# Shaping a minibinder for the molybdopterin synthase catalytic subunit

The target is the catalytic subunit of molybdopterin synthase from Bacillus subtilis, an enzyme of molybdenum cofactor biosynthesis. The site spans a helix, strands bearing exposed tryptophans, and a long loop running toward the C-terminus.

Target sequence: MERFEITKTPINTENIIKKVEKREAGAITTFIGTVREWTNGKRTVRLEYEAYEPMAVQMLAQIGAEIEEKWEGASAAITHRIGVLDIGEAAVVIAVSSPHRKAAYEANEYAIERIKQIVPIWKKEIWEDGEQWIGDQLETTAYPNGKPDLSEGEQHD

The binder has 67 residues and lays two helices across this site.

Starting binder sequence: DKKEKKREKLIAKLEEQIKLYDEAIEYVTEKIKESKDEGYRENLKALKKDLIRLKKEVEEYLEEVKQ

All structures and effects on binding described here come from computation, not experiment.

At the start, binder helix 1 runs past target Y52, M55, Q58 and Q62, while helix 2 crosses target W122, W133 and the loop around L138. Each mutant is made from the baseline, the best design so far, and compared with it. Mutations always refer to the binder.

## 1. Y61F

Binder Y61, late in helix 2, rests against target K147 and P148 and hydrogen-bonds to the P148 backbone. Removing its hydroxyl is predicted to be harmless, with no gain, so the baseline stays. F61 loses the bond, keeps the packing and adds target Y143, suggesting that the hydroxyl is dispensable.

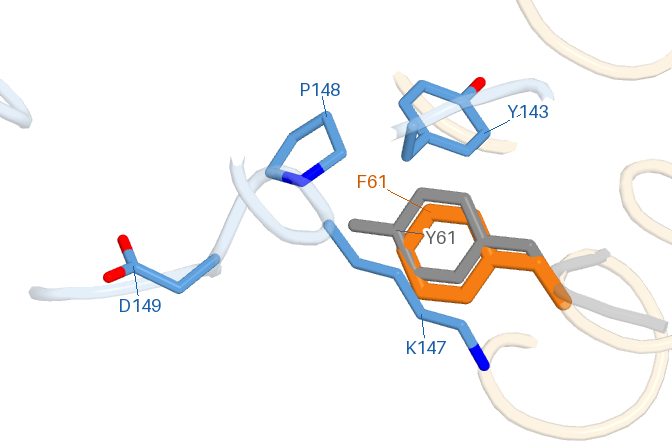
Y61F near target Y143, K147 and P148, with the old side chain gray, the new one orange and target residues blue. Each close-up shows one of several predicted models, with close polar atoms joined by dashes; the text counts only contacts that most of the models share.

## 2. G39N

Binder G39, in helix 2, has no lasting contact with the target. Asparagine is slightly disfavored by the calculation and is not kept. N39 lies against target W133 and hydrogen-bonds to its backbone, but helix 1 loses bonds to target Q62 and Y52, which may outweigh the local gain.

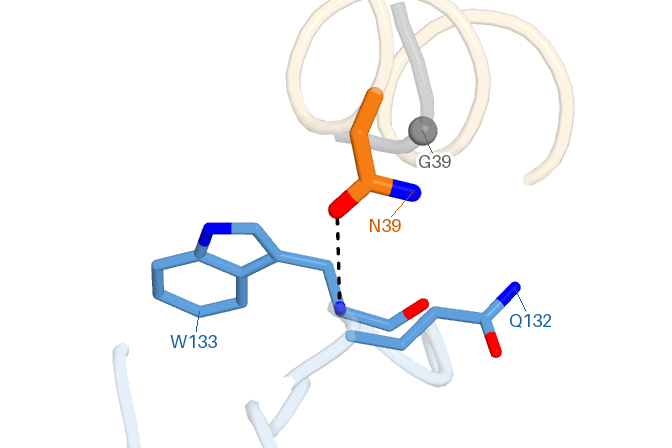
G39N beside target Q132 and W133.

## 3. L54F

Binder L54, in helix 2, sits against target loop residues L138, T141 and A142. Phenylalanine is predicted to improve binding slightly, and this mutant becomes the baseline. F54 keeps those contacts and reaches target E139, while binder R53 and E57 gain hydrogen bonds to the same loop. The broader ring probably supports the loop more fully.

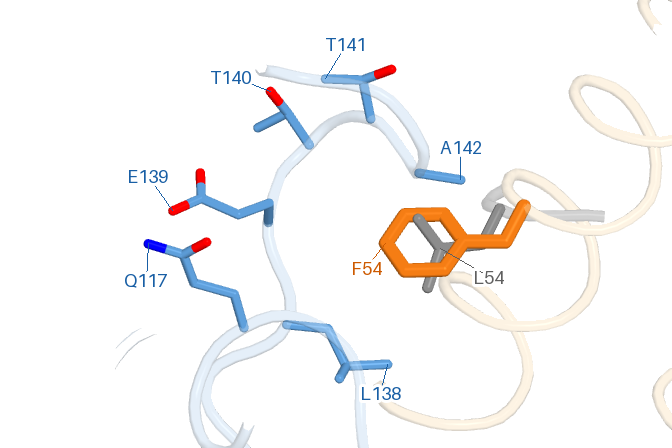
L54F among target L138, E139, T141 and A142.

## 4. K9R/Y21F/N43S

In helix 1, binder K9 grazes target S151 and E154, and binder Y21 contacts target M55. In helix 2, N43 touches target W133 and G135 and hydrogen-bonds to the W133 backbone. The combination is computed to be probably unfavorable and is dropped.

R9 forms salt bridges with target E154 and D157, F21 retains target M55, and S43 moves its bond and packing to target I134. Binder Y40 stops packing against target E50 and W133, a possible cost, though no single mutation can be blamed.

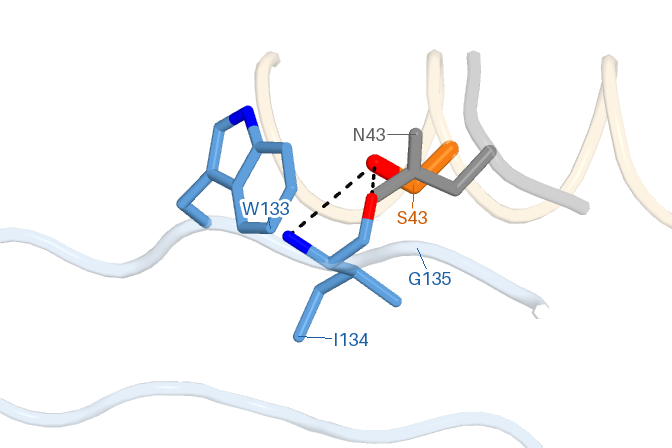
N43S beside target W133, I134 and G135.

## 5. E23K

Binder E23, in helix 1, leans on target Y52 and hydrogen-bonds to it. Reversing the charge is predicted to impair binding, so E23 stays. K23 still touches the tyrosine, but the bond is gone. A carboxylate can accept a hydrogen bond from a tyrosine hydroxyl and a charged lysine cannot, which may explain the difference.

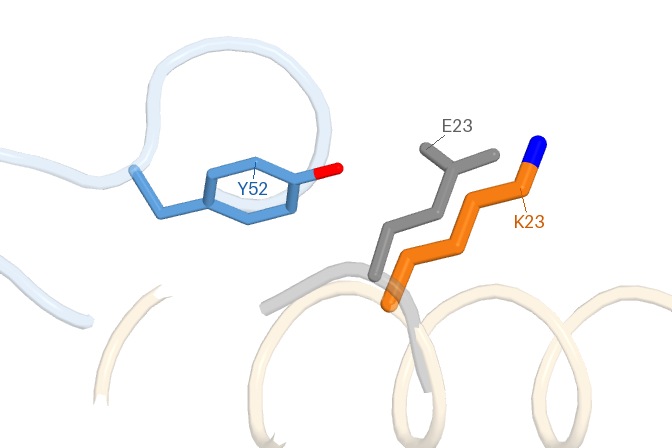
E23K next to target Y52.

## 6. N43V

Binder N43 hydrogen-bonds to the backbone of target W133 and contacts W133 and G135. Valine is predicted to leave binding about the same, and the baseline is unchanged. V43 cannot make the side-chain bond, but it packs against target W133 and I134. Nonpolar contact seems roughly to repay the polar loss.

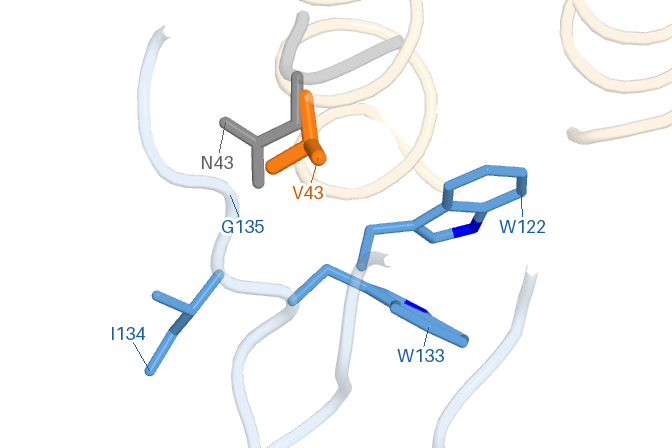
N43V near target W122, W133, I134 and G135.

## 7. Y61V

In this baseline, binder Y61 touches target Y143 and K147 and bonds to the P148 backbone. The much smaller valine is computed to be neutral and is not adopted. V61 retains only target K147, so the ring apparently adds little that other contacts cannot replace.

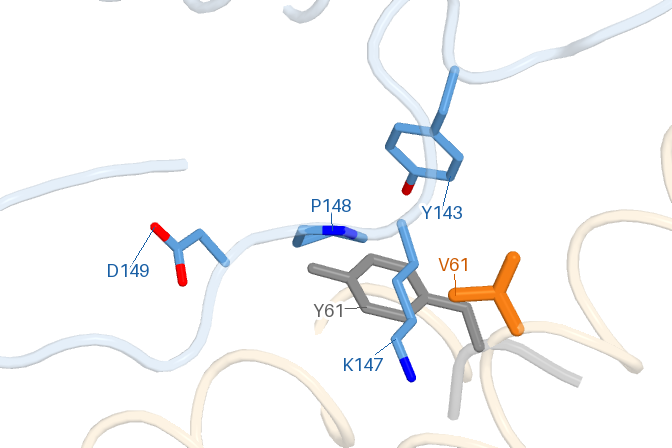
Y61V near target Y143, K147 and P148.

## 8. F54W

Binder F54 nestles against target L138, E139, T141 and A142. Enlarging it to tryptophan is predicted to diminish binding, and F54 remains. W54 keeps all these neighbors and even hydrogen-bonds to the target E139 backbone, so local contacts do not explain the result. Its bulk may disturb the fit elsewhere: binder Q17, for example, loses its bond to target Q62.

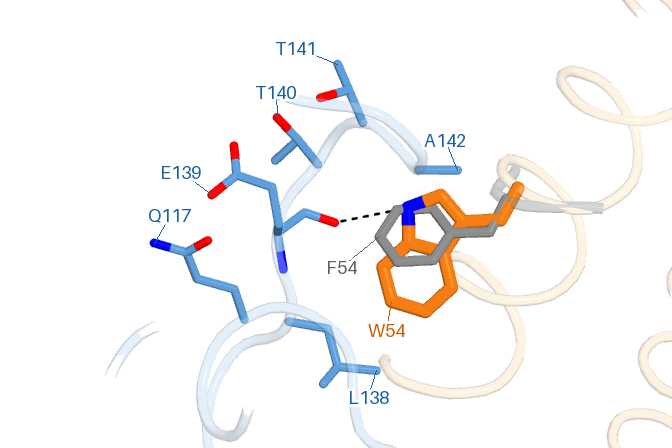
F54W among target L138, E139, T141 and A142.

## 9. Q17N

Binder Q17, in helix 1, touches target M59 and hydrogen-bonds to target Q62. Shortening the side chain is predicted to be neither helpful nor harmful, so the baseline stands. N17 bonds to target Q58 instead. With neighboring glutamines on offer, the target helix can apparently accommodate either amide.

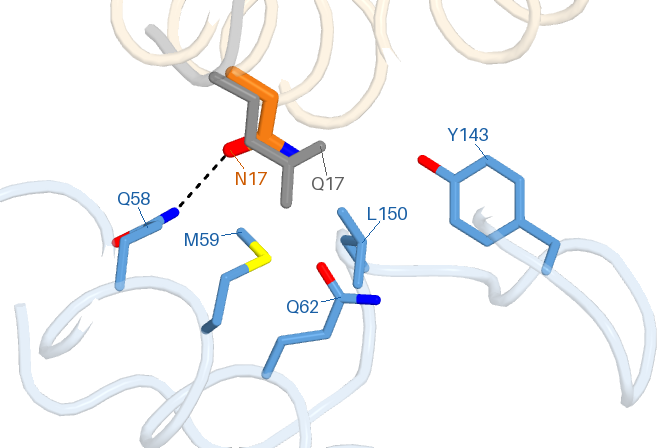
Q17N facing target Q58, M59 and Q62.

## 10. L44Y

Binder L44, in helix 2, rests on target W122. Tyrosine is strongly disfavored by the calculation and is discarded. Y44 still contacts that ring and hydrogen-bonds to target E50 and W122, but binder Y40 loses both its bond and its packing with E50. The larger, more polar residue probably displaces an existing partner, so its new bonds bring no net gain.

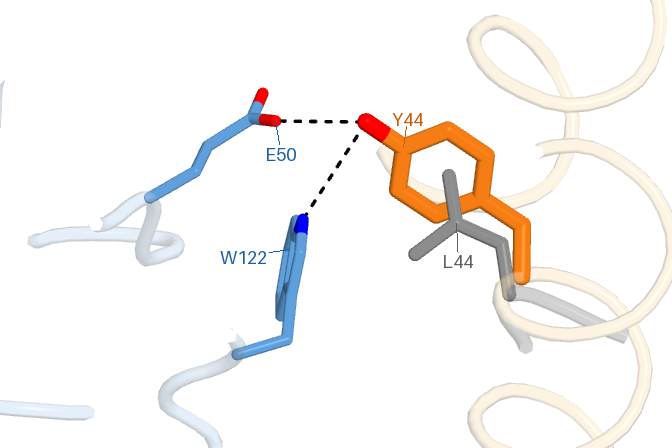
L44Y beside target E50 and W122.

## 11. V28Y

Binder V28, in helix 1, only brushes target W122. Tyrosine here is predicted to impair binding greatly, and valine stays. Y28 lies against target Y52 and bonds to its backbone, while earlier parts of helix 1 lose contacts with target Q62 and L150. The ring may be too large to fit without unsettling the helix.

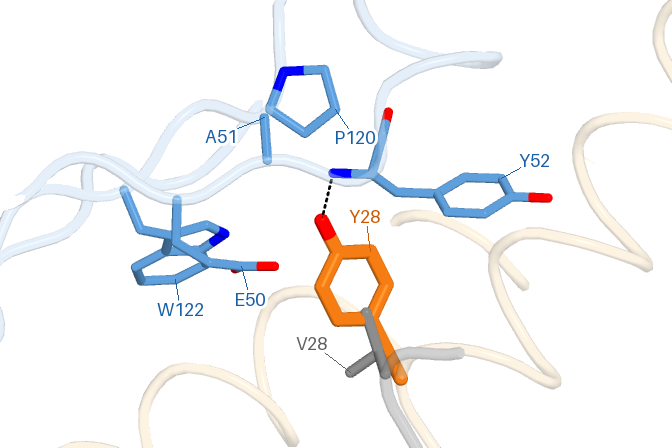
V28Y near target E50, Y52, P120 and W122.

## 12. Y40V

Binder Y40, early in helix 2, packs against target E50 and W133 and hydrogen-bonds to E50. Valine is computed to be highly unfavorable and is not kept. V40 touches only target W133, and the binder shifts on the target. Tyrosine likely acts as an anchor, combining a broad ring with a hydroxyl that reaches the carboxylate.

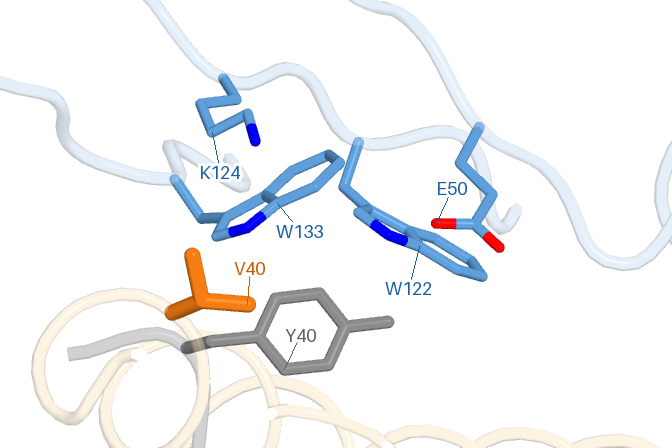
Y40V among target E50, W122, K124 and W133.

## 13. Y61E

Binder Y61, which contacts target Y143, K147 and the P148 backbone, now becomes an acid. The mutation is predicted to be harmless but no help, leaving the baseline in place. The binder shifts, and E61 touches target G146 without forming a salt bridge to K147. Since aromatic, small and acidic replacements all fare alike, this position seems permissive.

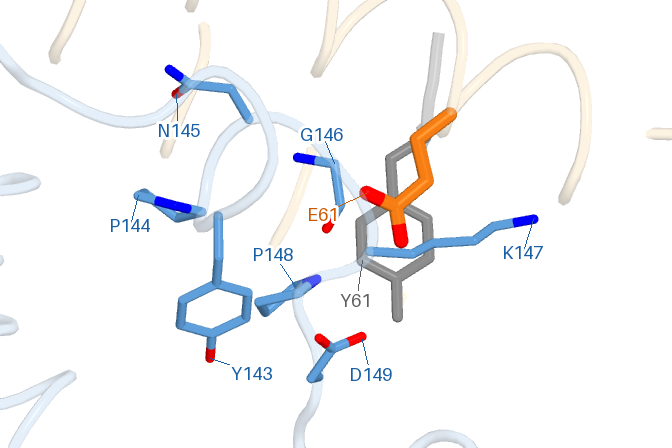
Y61E along the target loop from Y143 to D149.

## 14. L14I/L20I/E64Y

In helix 1, binder L14 skims target Y143 and L150, and binder L20 fits against target P54, M55 and Q58. Late in helix 2, E64 forms a salt bridge with target K147. Together the mutations are predicted to be very harmful, and none is kept.

I14 has no stable contact, I20 loses target P54, and Y64 trades the salt bridge for packing against target L150. The binder moves, and its E23 no longer bonds to target Y52. Any of these changes could contribute.

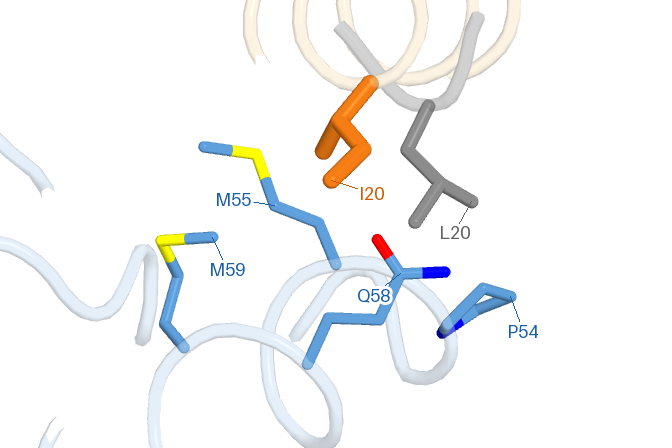
L20I against target P54, M55, Q58 and M59.

## 15. L20F/D37M/L51F

Binder L20 contacts target P54, M55 and Q58, and binder L51 meets the same methionine from helix 2. D37, in the binder's connecting loop, lightly touches target W133. This mutant is predicted to diminish binding sharply and is rejected. It cannot be placed reliably on the target, so its contacts cannot be interpreted. Crowding by the new rings around target M55 is plausible, but the mutations are not tested separately.

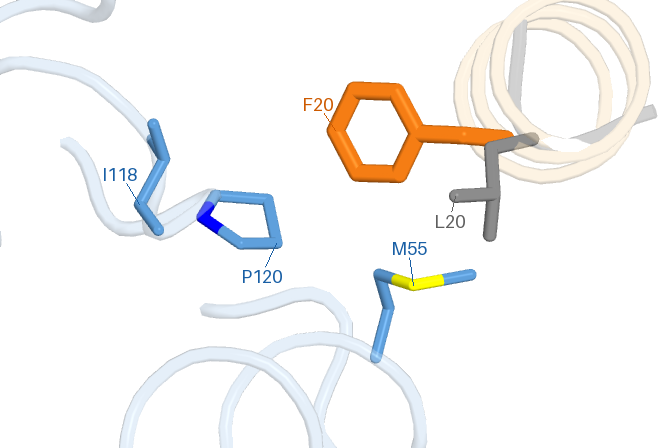
L20F near target M55, I118 and P120, with the old binder laid onto the new pose.

## 16. F54A

Binder F54 covers target L138, E139, T141 and A142. Trimming it to alanine is computed to be unfavorable, so the ring stays. A54 reaches only target A142. Taken with leucine and tryptophan, this suggests a size optimum near phenylalanine, large enough to span the loop without disturbing the fit.

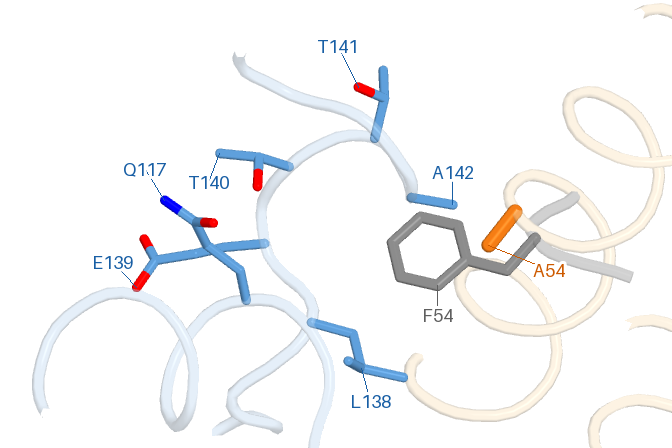
F54A among target L138, E139, T141 and A142.

## 17. K13E

Binder K13, in helix 1, touches L150 and E154 in the target's tail. Glutamate is predicted to impair binding and is not retained. E13 finds no lasting partner, the binder shifts, and its Y40 and N43 lose interactions with target W133. Repulsion from the acidic tail is a plausible cause.

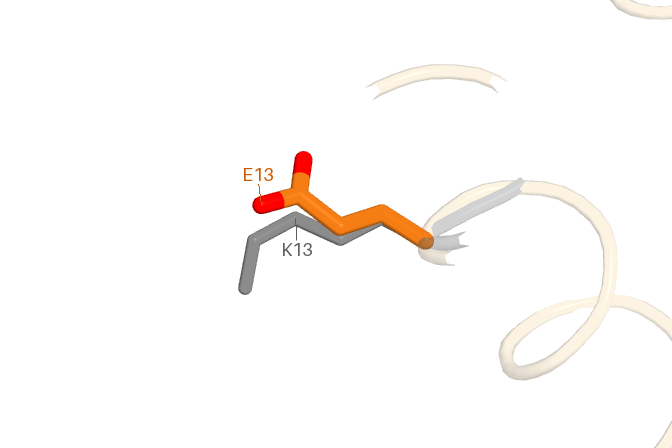
K13E, with the old binder laid onto the new pose and no target residue close enough to draw.

## 18. D1G/G39N/L47V

Binder D1, at the N-terminus, and G39 make no persistent target contacts, while L47 in helix 2 touches target W122 and D136. The combination is predicted to boost binding, and all three mutations enter the baseline.

G1 remains free, N39 contacts target Q132 and W133 and bonds to the W133 backbone, and V47 keeps leucine's partners. Binder V28 now packs against target W122, perhaps because the smaller V47 lets the helices settle closer. G39N alone is slightly disfavored in the starting design, so context may matter, and credit belongs to the set.

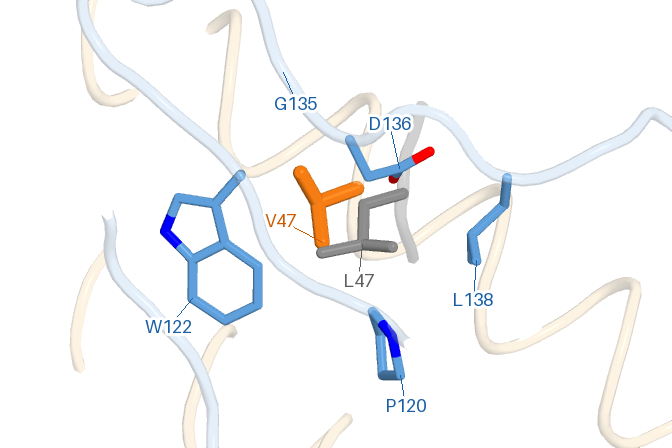
L47V near target P120, W122, D136 and L138.

## 19. N43V

In the new baseline, binder N43 only packs against target W133, whose backbone now bonds to binder N39. Valine is predicted to improve binding and is carried forward. V43 contacts target W133, I134 and G135, although N39 loses touch with target Q132. The same mutation is neutral in mutant 6, where it sacrifices a hydrogen bond. Here it probably gains packing without paying that price.

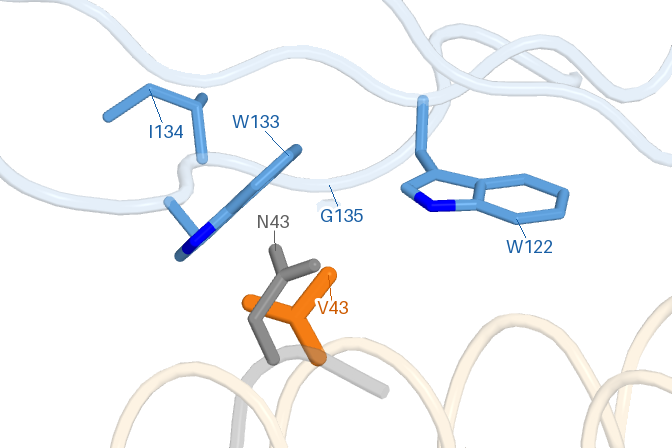
N43V beside target W122, W133, I134 and G135.

## What this target wants from a binder

The best design carries D1G/G39N/N43V/L47V/F54 in place of the starting residues, the last arising from L54F. It is strongly favored over the start by the calculation, and its interface is predicted with confidence.

Final binder sequence: GKKEKKREKLIAKLEEQIKLYDEAIEYVTEKIKESKDENYREVLKAVKKDLIRFKKEVEEYLEEVKQ

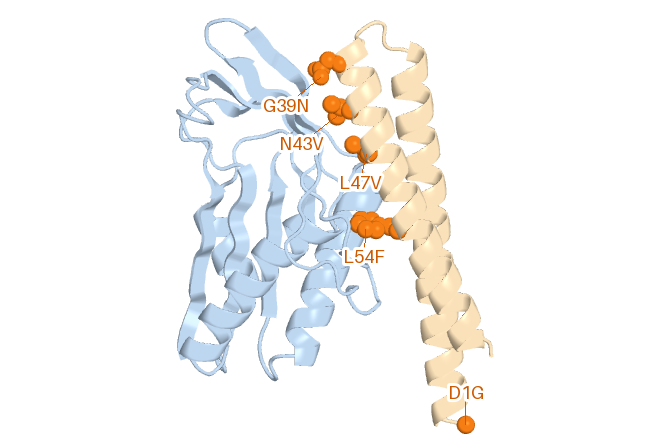
The final complex, with the target pale blue, the binder pale orange and side chains that differ from the start as orange spheres.

The predictions favor a close fit around target W122 and W133. Keep tyrosine at binder position 40 to reach target E50, and compact nonpolar side chains at binder positions 28, 44 and 47, remembering that V47 is tested only in combination. Valine is favored at 43 once binder N39 supplies the hydrogen bond to the target W133 backbone.

Elsewhere, the predictions favor phenylalanine at binder position 54, which finally sits against target I118, L138 and P144, and a hydrogen-bond acceptor at 23 for target Y52. Binder L20 and L51 are prudent to retain, though the evidence comes only from combined mutations. Position 61 tolerates varied side chains, and 17 accepts either amide.

The calculations argue against tyrosine at binder positions 28 and 44, a small residue at 40, alanine or tryptophan at 54, and charge reversal at 13 or 23. Several disfavored mutants gain hydrogen bonds, so judge each new contact by what the rest of the modelled interface gives up for it.